# Minibinder variants against EF-hand calcium-binding domain-containing protein 1-like

The target was EF-hand calcium-binding domain-containing protein 1-like, from Agrilus planipennis.

Target sequence: MCTVGVHLDLTLGMNEEIRFKQKYSKLLRKLAKQLPFTQEEMEHILIIYYKHIKAGVEGQKGLTKIQMEELLHSAFDLTDPQSVFRASTTLVRSIGPYVKVEEFMKAMAIFVRGTFEEKIKYCYQCYLQTSLDGMISRDVMFDNLRSSVLSKNVEEDSEDIIRDFIDVIQKRMDIDRDGKISFDEYSENVHDNPLLLEFLGPCLPSRLATHSFLTTITENRGRF

Starting minibinder: DIEELLEELEELVWLIDYSDPEDSKDREEELKERLRELVREVIREMREDDDEDEDDIFIKLIFIIIRYFGGEERYELLKELEEYYAR

Backbone model:
Amino acid sequence: MCTVGVHLDLTLGMNEEIRFKQKYSKLLRKLAKQLPFTQEEMEHILIIYYKHIKAGVEGQKGLTKIQMEELLHSAFDLTDPQSVFRASTTLVRSIGPYVKVEEFMKAMAIFVRGTFEEKIKYCYQCYLQTSLDGMISRDVMFDNLRSSVLSKNVEEDSEDIIRDFIDVIQKRMDIDRDGKISFDEYSENVHDNPLLLEFLGPCLPSRLATHSFLTTITENRGRF
Amino acid sequence: DIEELLEELEELVWLIDYSDPEDSKDREEELKERLRELVREVIREMREDDDEDEDDIFIKLIFIIIRYFGGEERYELLKELEEYYAR
């Protein structure tokens, strides 16, 4: 059941909101049982999704993957391209051109109400983009840190800086001394020191973006 | 005192994260400049202090530098961090 008569976003017509909420009402009832959002909160999230479709090209059937990346960058403050890419590819697994409503809802759930364990799993998965064996090797660490350290005019000693950082990271986190960081090692280290959650670069929204999103969907007074 | 600097660093990071979106661009640059100065102070104090948590502090600074700075500025700070830590 959708919330008839509630106007969630002043940039849209009331009737547009109602029609779009009704289109997805069955999916949202299903997801309310799985996700840490109320029906009303999920309707707000759905309207955020719809706004991006409406801002796209005529005939667009869903949120494009490029639009998802733009949202991650501009609204969730993942400011460098690699952070956007690894977040997007981790959150959106479908092959087609669009992010499904269900994928979007689940991504927002991780971002704004994810448990510590869910965030640990998500961040580790983000860092595995180039991994062949499901673990974080030195090469994987280098790939994740490369864009974060490089300037536009990459100096010849940038790779030395990255290698020194990797050496410190391995010293701190490679409990088994096998040269790779397994999920269990990563998880253990993050429980010991939560700062390590995003140790190879940002994967999660800024605290301000998280707060703004939650205010939007719970109190209808944010600017998402 | 390294602990006092780290507390101040955490408070500044919090302030940057929760800045009023109506704040001017000049205020954002002011907070970023203060953050830069504080990061450098922590690096210097880290070198002078024989704190056994040095690796944890080092990684914390990497994360903060990567998250809050970009481009040439990020590179310069990471290089300063690497140079101080390596010596």
């Amino acid at each position: 059941m959708c919330t008839v008569g509630v106007h969630l976003d002043l940039t849209l017509g009331m009737n547009e909101e109602i029609r779009f909420k009704q289109k997805y009402s069955k999916l949202l009832r299903k997801l309310a049982k799985q996700l840490p959002f109320t029906q009303e909160e999920m309707e707000h999230i759905l309207i955020i999704y719809y706004k991006h479709i409406k801002a796209g090209v005529e005939g667009q059937k869903g949120l494009t993957k490029i639009q998802m990346e733009e949202l991650l960058h501009s609204a969730f403050d993942l400011t460098d391209p690699q952070s956007v890419f690894r977040a997007s590819t981790t959150l959106v697994r479908s092959i087609g051109p669009y992010v499904k409503v269900e994928e979007f809802m689940k991504a927002m759930a991780i971002f704004v109400r994810g448990t510590f364990e869910e965030k640990i799993k998500y961040c580790y998965q983000c860092y595995l983009q180039t991994s062949l064996d499901g673990m974080i090797s030195r090469d994987v660490m280098f790939d994740n840190l490369r864009s974060s350290v490089l300037s536009k005019n990459v100096e010849e000693d940038s790779e030395d800086i990255i290698r020194d950082f990797i050496d410190v990271i391995q010293k701190r986190m490679d409990i088994d001394r096998d040269g790779k960081i397994s999920f269990d090692e990563y998880s253990e280290n993050v429980h010991d020191n939560p700062l390590l959650l995003e140790f190879l670069g940002p994967c999660l929204p800024s605290r301000l973006a998280t707060h703004s999103f939650l205010t939007t969907i719970t109190e209808n007074r944010g600017r998402f | 005192d390294i602990e006092e600097l780290l507390e101040e660093l955490e408070e500044l990071v919090w302030l940057i994260d929760y800045s009023d979106p109506e704040d001017s661009k000049d205020r954002e640059e002011e907070l970023k400049e203060r953050l830069r100065e504080l990061v450098r102070e922590v690096i210097r104090e880290m070198r002078e202090d024989d704190d056994e948590d040095e690796d944890d502090i080092f990684i914390k600074l990497i994360f903060i530098i990567i998250r809050y700075f970009g481009g040439e500025e990020r590179y310069e700070l990471l290089k300063e961090l690497e140079e101080y830590y390596a010596r």

All structures and changes in binding described here were computed, and none was checked by experiment.

## p.Ser19Leu + p.Tyr75Glu + p.Glu82His

In the starting binder, the first reference, loop residue Ser19 grazed the target's Leu208. On helix 4, Tyr75 hydrogen-bonded to target Asp157 and lay against Ser158 and Ile161, while Glu82 touched target Ile161, Phe165 and the like-charged Asp164.

Together the replacements were predicted to leave binding about unchanged, and the reference stayed. His82 hydrogen-bonded to target Asp164, but Glu75 and Leu19 made only faint contacts and the binder shifted. A gain at 82 may have been cancelled by losing the tyrosine's interactions.

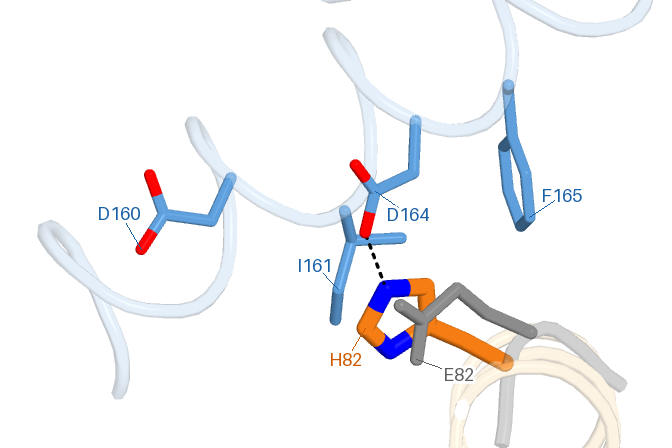
The binder's p.Glu82His, old side chain in gray and new in orange, with target Asp160, Ile161, Asp164 and Phe165 in blue. Each close-up shows one of several predicted models, with close polar atoms joined by dashes; some don't hold up in repeat predictions, and the text doesn't count them.

## p.Asp55Glu + p.Lys60Arg + p.Leu78Ile

On binder helix 3, Asp55 touched target Val168 and formed a salt bridge with Lys171, and Lys60 rested against target Leu195. Leu78, on helix 4, met target Val149 and Phe165.

The predicted effect was negative. The variant could not be placed reliably on the target, so no contacts explained why these conservative replacements fared poorly.

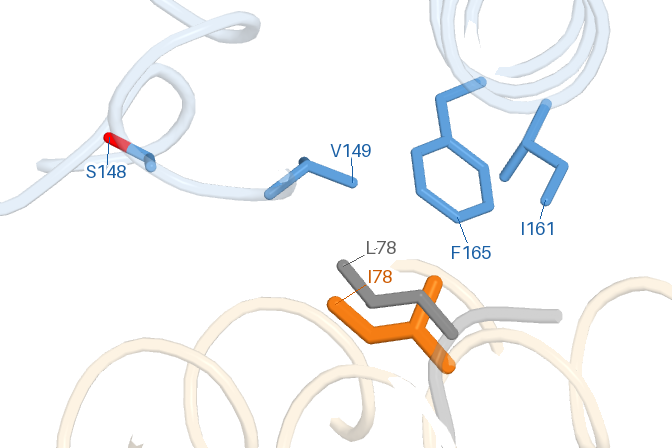
The binder's p.Leu78Ile with target Ser148, Val149, Ile161 and Phe165.

## p.Glu82Met

This replacement removed the charge from binder Glu82, which sat beside target Ile161, Asp164 and Phe165.

It was predicted to impair binding, and the binder's placement became uncertain. Removing a like charge near target Asp164 was apparently not enough.

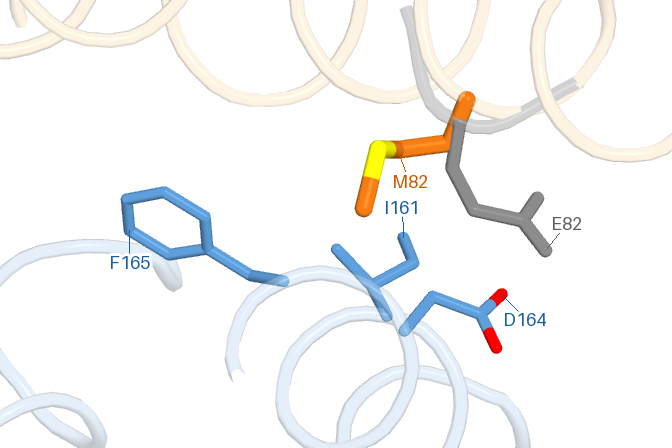
The binder's p.Glu82Met with target Ile161, Asp164 and Phe165.

## p.Tyr18Ile + p.Glu82Ile

Isoleucine replaced both Tyr18, which lay against target Arg207 from binder helix 1, and Glu82, beside target Ile161, Asp164 and Phe165.

This variant was predicted to bind more weakly, again without a dependable bound arrangement. Like methionine, isoleucine at 82 could offer target Asp164 no side-chain hydrogen bond, though the replacement at 18 may also have mattered.

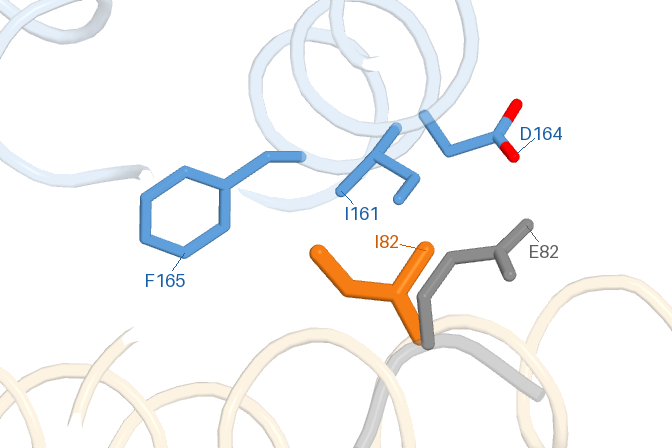
The binder's p.Glu82Ile with target Ile161, Asp164 and Phe165.

## p.Tyr18Ser + p.Phe63Leu + p.Arg67Lys

Binder Tyr18 contacted target Arg207. On helix 3, Phe63 touched target Leu195 and Glu198, and Arg67 touched target Ser206.

The combination was predicted to boost binding and became the reference. The binder repositioned, with Leu63 nestled among target Phe165, Leu195, Leu196 and Phe199, and Pro21 reaching target His211. Ser18 and Lys67 made only glancing contacts. Leucine may have fitted this hydrophobic patch better than a rigid ring, but no variant isolated it.

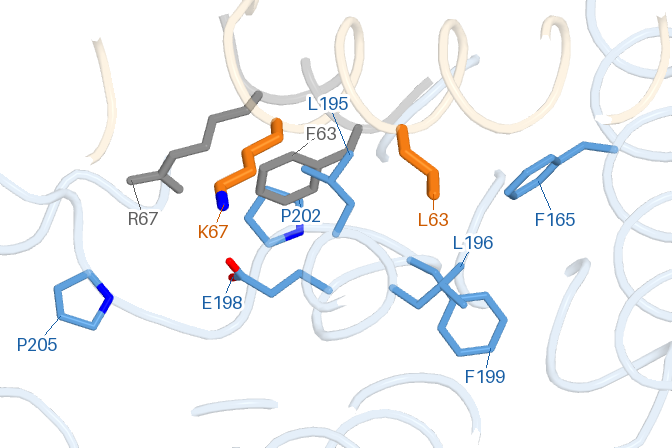
The binder's p.Phe63Leu + p.Arg67Lys with target Phe165, Leu195, Leu196, Glu198, Phe199, Pro202 and Pro205.

## p.Ile62Lys

Ile62, on binder helix 3, lay against target Ile161 and Phe165.

Lysine was predicted to diminish binding sharply. It kept only the Phe165 contact, and neighboring Leu63 lost target Leu196. Putting a charge against this nonpolar surface probably cost hydration without supplying a compensating partner.

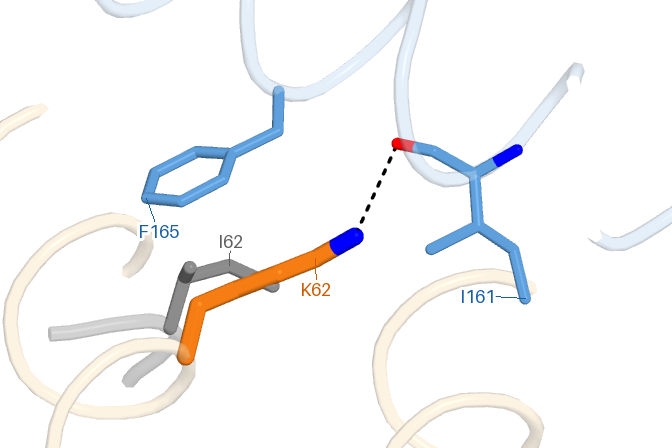
The binder's p.Ile62Lys with target Ile161 and Phe165.

## p.Glu82His

In the current reference, binder Glu82 touched target Ile161 and remained close to the negative charge of Asp164.

Histidine alone was predicted to improve binding and was carried forward. His82 hydrogen-bonded to target Asp164 and lay against Ile161 and Phe165, while binder Leu78 also gained contact with Phe165. Histidine likely suited this mixed surface by combining a ring with a hydrogen-bond donor, which the methionine and isoleucine side chains lacked.

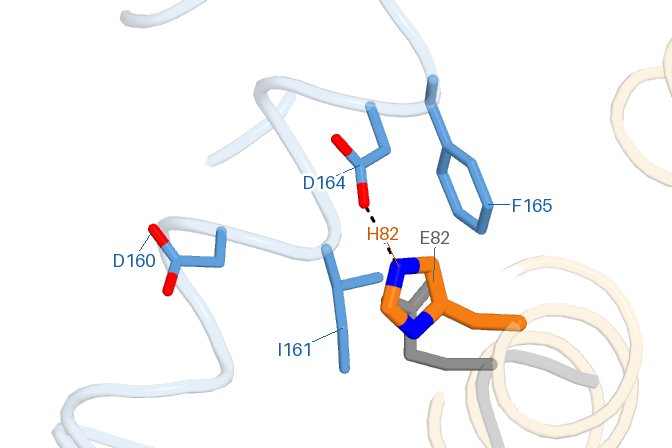
The binder's p.Glu82His with target Asp160, Ile161, Asp164 and Phe165.

## p.Lys79Arg

Lys79, on binder helix 4, only brushed target Glu155 and Ile161.

Predicted binding hardly moved, and lysine was retained. Arg79 settled against target Ile161, but binder Tyr75 lost target Leu150, perhaps an even trade.

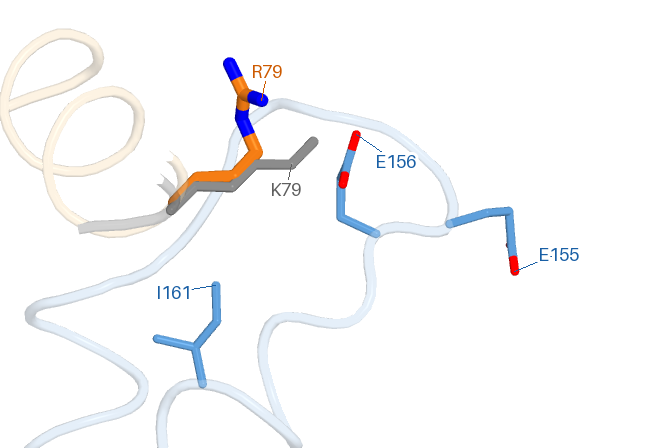
The binder's p.Lys79Arg with target Glu155, Glu156 and Ile161.

## p.Asp17Val + p.Pro21Asn

Asp17, on binder helix 1, made a backbone hydrogen bond to target Arg207. Pro21, in the following loop, rested against target Arg207 and His211.

The predicted effect was strongly negative. Asn21 made a backbone hydrogen bond to target His211, but Val17 scarcely reached Arg207, and binder Ser19 lost its own backbone bond to that arginine. Either replacement could have disturbed the local shape that held these bonds.

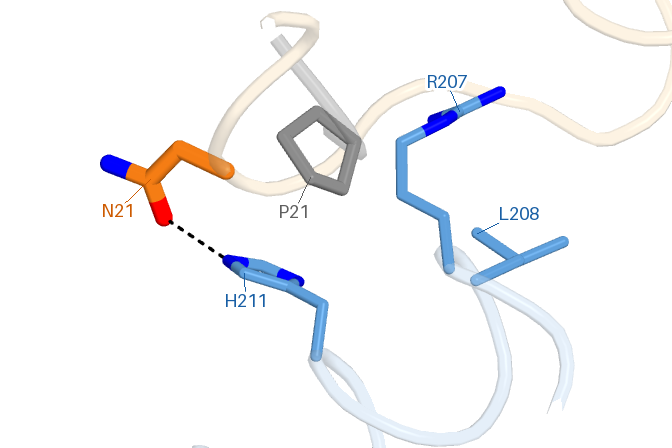
The binder's p.Pro21Asn with target Arg207, Leu208 and His211.

## p.Ile62Leu

Binder Ile62 now contacted target Phe165.

Leucine made no clear difference to predicted binding and was not adopted. It kept Phe165 and added target Ile169, while binder Pro21 lost target Arg207. Unlike lysine, it preserved the site's hydrophobic character, probably explaining why it was tolerated.

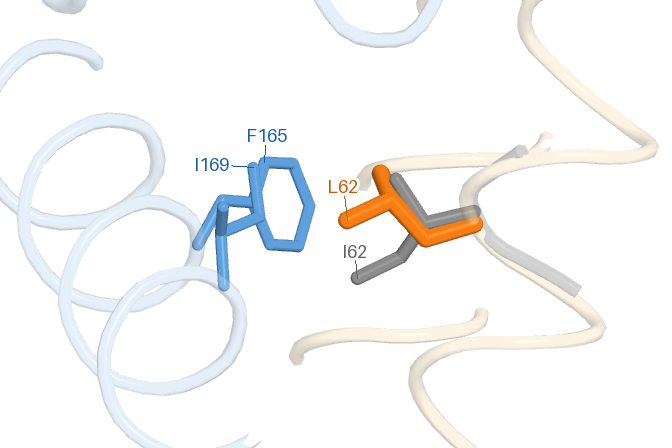
The binder's p.Ile62Leu with target Phe165 and Ile169.

## p.Val13Tyr + p.Asp55Glu

Val13, on binder helix 1, had no consistent target contact, while Asp55 formed a salt bridge with target Lys171.

The pair was predicted to impair binding. Tyr13 reached target Leu195 and Glu55 kept the salt bridge, so the contacts did not explain the decline. Both variants containing Glu55 did worse, but neither tested it alone.

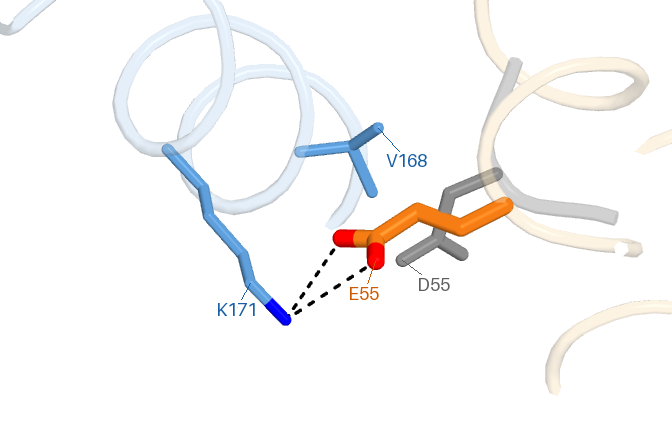
The binder's p.Asp55Glu with target Val168 and Lys171.

## p.Glu22Ser + p.Asp55Ile + p.Ile59Leu

Binder loop residue Glu22 touched target His211 and paired with Arg221. On helix 3, Asp55 paired with target Lys171, and Ile59 contacted target Val168, Ile169 and Arg172.

The predicted effect was neutral, leaving the reference in place. The salt bridges at 22 and 55 disappeared, and Leu59 lost target Ile169. Binder Asp56, however, gained a salt bridge with target Arg172, which may have offset the losses.

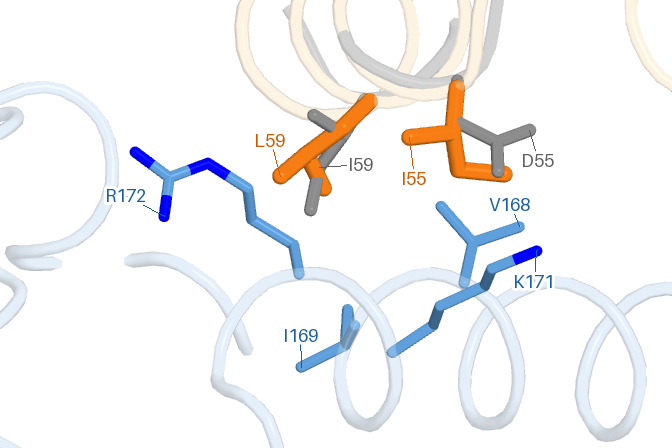
The binder's p.Asp55Ile + p.Ile59Leu with target Val168, Ile169, Lys171 and Arg172.

## p.Asp17Lys

This replacement reversed the charge of binder Asp17, whose backbone hydrogen-bonded to target Arg207.

The variant was predicted to bind more weakly, although that bond survived. A positive side chain near the arginine was plausibly less favorable than a negative one. The earlier variant with Val17 had also given up this negative charge.

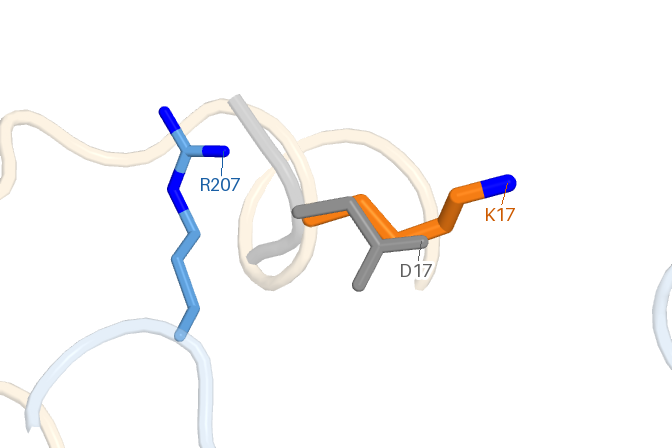
The binder's p.Asp17Lys with target Arg207.

## p.Ile59Leu + p.Ile62Leu

On binder helix 3, Ile59 touched target Val168, Ile169 and Arg172, and Ile62 touched target Phe165.

The double replacement was predicted to bind more tightly and became the reference. Leu59 kept only Arg172, Leu62 spanned Phe165 and Ile169, and binder Asp56 again formed a salt bridge with target Arg172. Each leucine had appeared in a neutral variant, so they may have complemented each other, with Leu62 covering the Ile169 surface that Leu59 vacated.

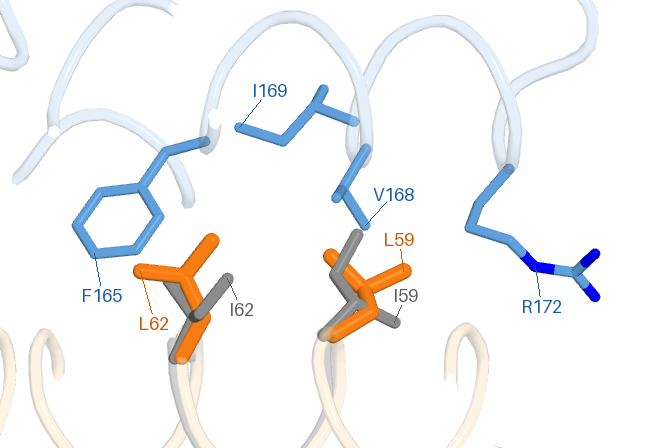
The binder's p.Ile59Leu + p.Ile62Leu with target Phe165, Val168, Ile169 and Arg172.

## p.Ala86Phe

Ala86, near the end of binder helix 4, made no lasting contact with the target.

Phenylalanine left predicted binding essentially level and was not kept. It reached target Asp164, an unpromising partner for a nonpolar ring, while binder Tyr85 lost target Val168.

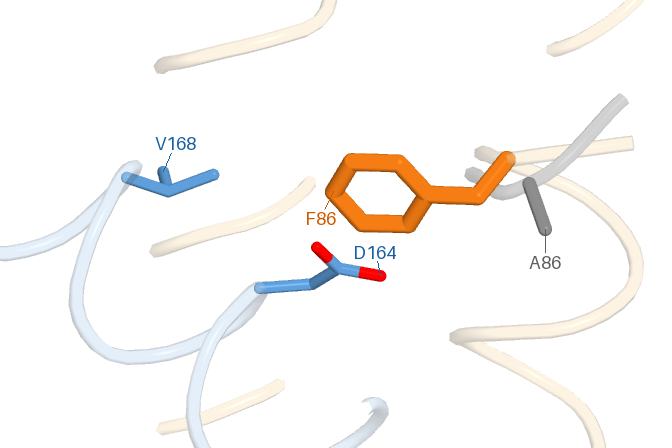
The binder's p.Ala86Phe with target Asp164 and Val168.

## p.Glu22Trp + p.Leu63Met + p.Leu78Phe

Binder Glu22 hydrogen-bonded to target His211 and paired with Arg221. Leu63 contacted target Leu195, Leu196 and Phe199, and Leu78 contacted target Val149 and Phe165.

These replacements were predicted to diminish binding. Met63 and Phe78 kept the same partners, but Trp22 merely rested against target Arg221. Binder Tyr75 and His82 lost target Val149 and Phe165, respectively. Lost polar bonds at 22 or crowding by Phe78 could have been responsible.

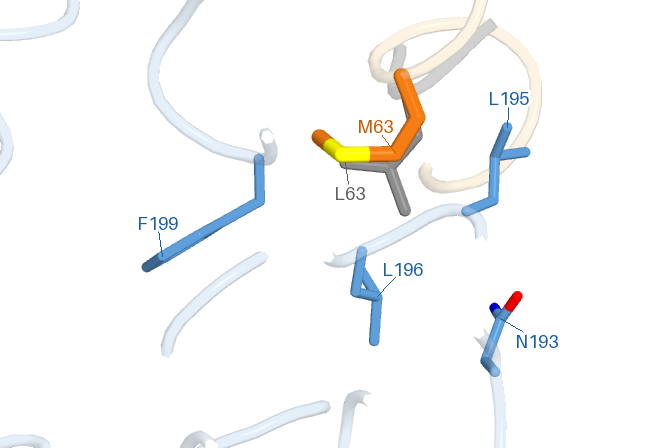
The binder's p.Leu63Met with target Asn193, Leu195, Leu196 and Phe199.

## p.Ser18Glu + p.Lys79Pro

Binder Ser18 skimmed target Arg207, while Lys79, within helix 4, now formed a salt bridge with target Glu155.

The variant was predicted to bind much more weakly. Glu18 stayed marginal, Pro79 made no stable contact, and the binder moved, losing the hydrogen bond from Tyr75 to target Glu155. Proline probably distorted the helix as well as removing the salt bridge, though it was not tested alone.

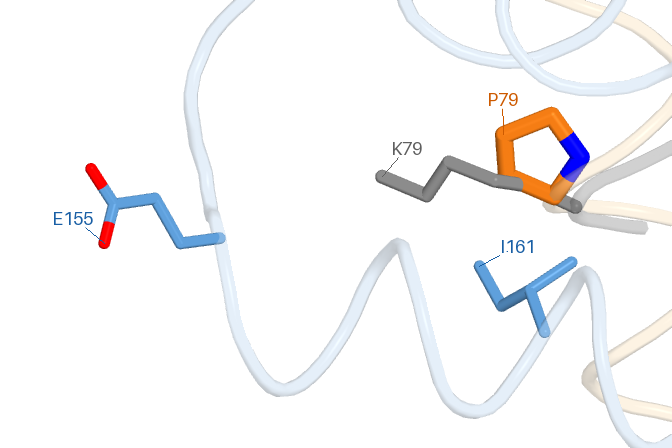
The binder's p.Lys79Pro with target Glu155 and Ile161.

## The final design and what the target favors

The best design carried p.Tyr18Ser + p.Ile59Leu + p.Ile62Leu + p.Phe63Leu + p.Arg67Lys + p.Glu82His. It was predicted to bind far more tightly than the starting binder, with a confidently modelled interface.

Final minibinder: DIEELLEELEELVWLIDSSDPEDSKDREEELKERLRELVREVIREMREDDDEDEDDIFLKLLLIIIKYFGGEERYELLKELHEYYAR

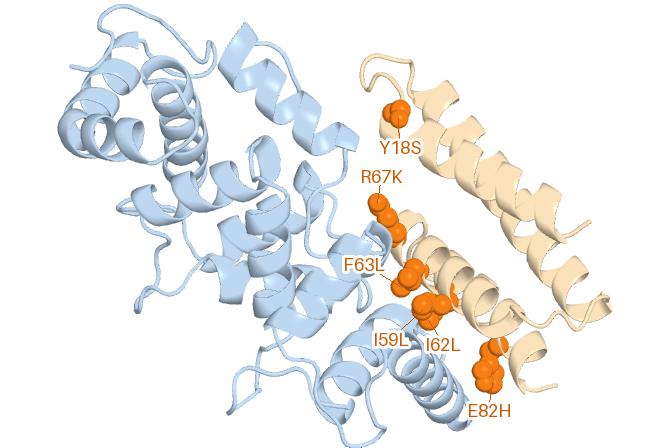
The final complex, with the target in pale blue, the binder in pale orange and side chains that differ from the start as orange spheres.

The predictions favored a hydrophobic center built around target Phe165, contacted by binder Phe58, Leu62 and Leu78. Leu63 covered target Leu195, Leu196 and Phe199, and leucines at 59 and 62 did best as a pair. At binder position 82, facing target Asp164, histidine was preferred, probably for its ring and hydrogen-bond donor.

Complementary charges lined the modelled edges. Binder Glu22, Asp55 and Asp56 paired with target Arg221, Lys171 and Arg172, respectively, although a variant lacking the first two pairs held level. Binder Arg74 paired with target Asp80, and Tyr75 and Lys79 engaged target Glu155. The backbone of binder residues 16, 17 and 19 held target Arg207.

The predictions argued against lysine at binder position 62 or 17, and against a negative or purely hydrophobic side chain at 82. Less certainly, because the replacements came in combinations, they disfavored proline within helix 4 and disturbing the loop around Pro21. Added bulk at 13, 78 or 86 brought no predicted gain in the variants tried.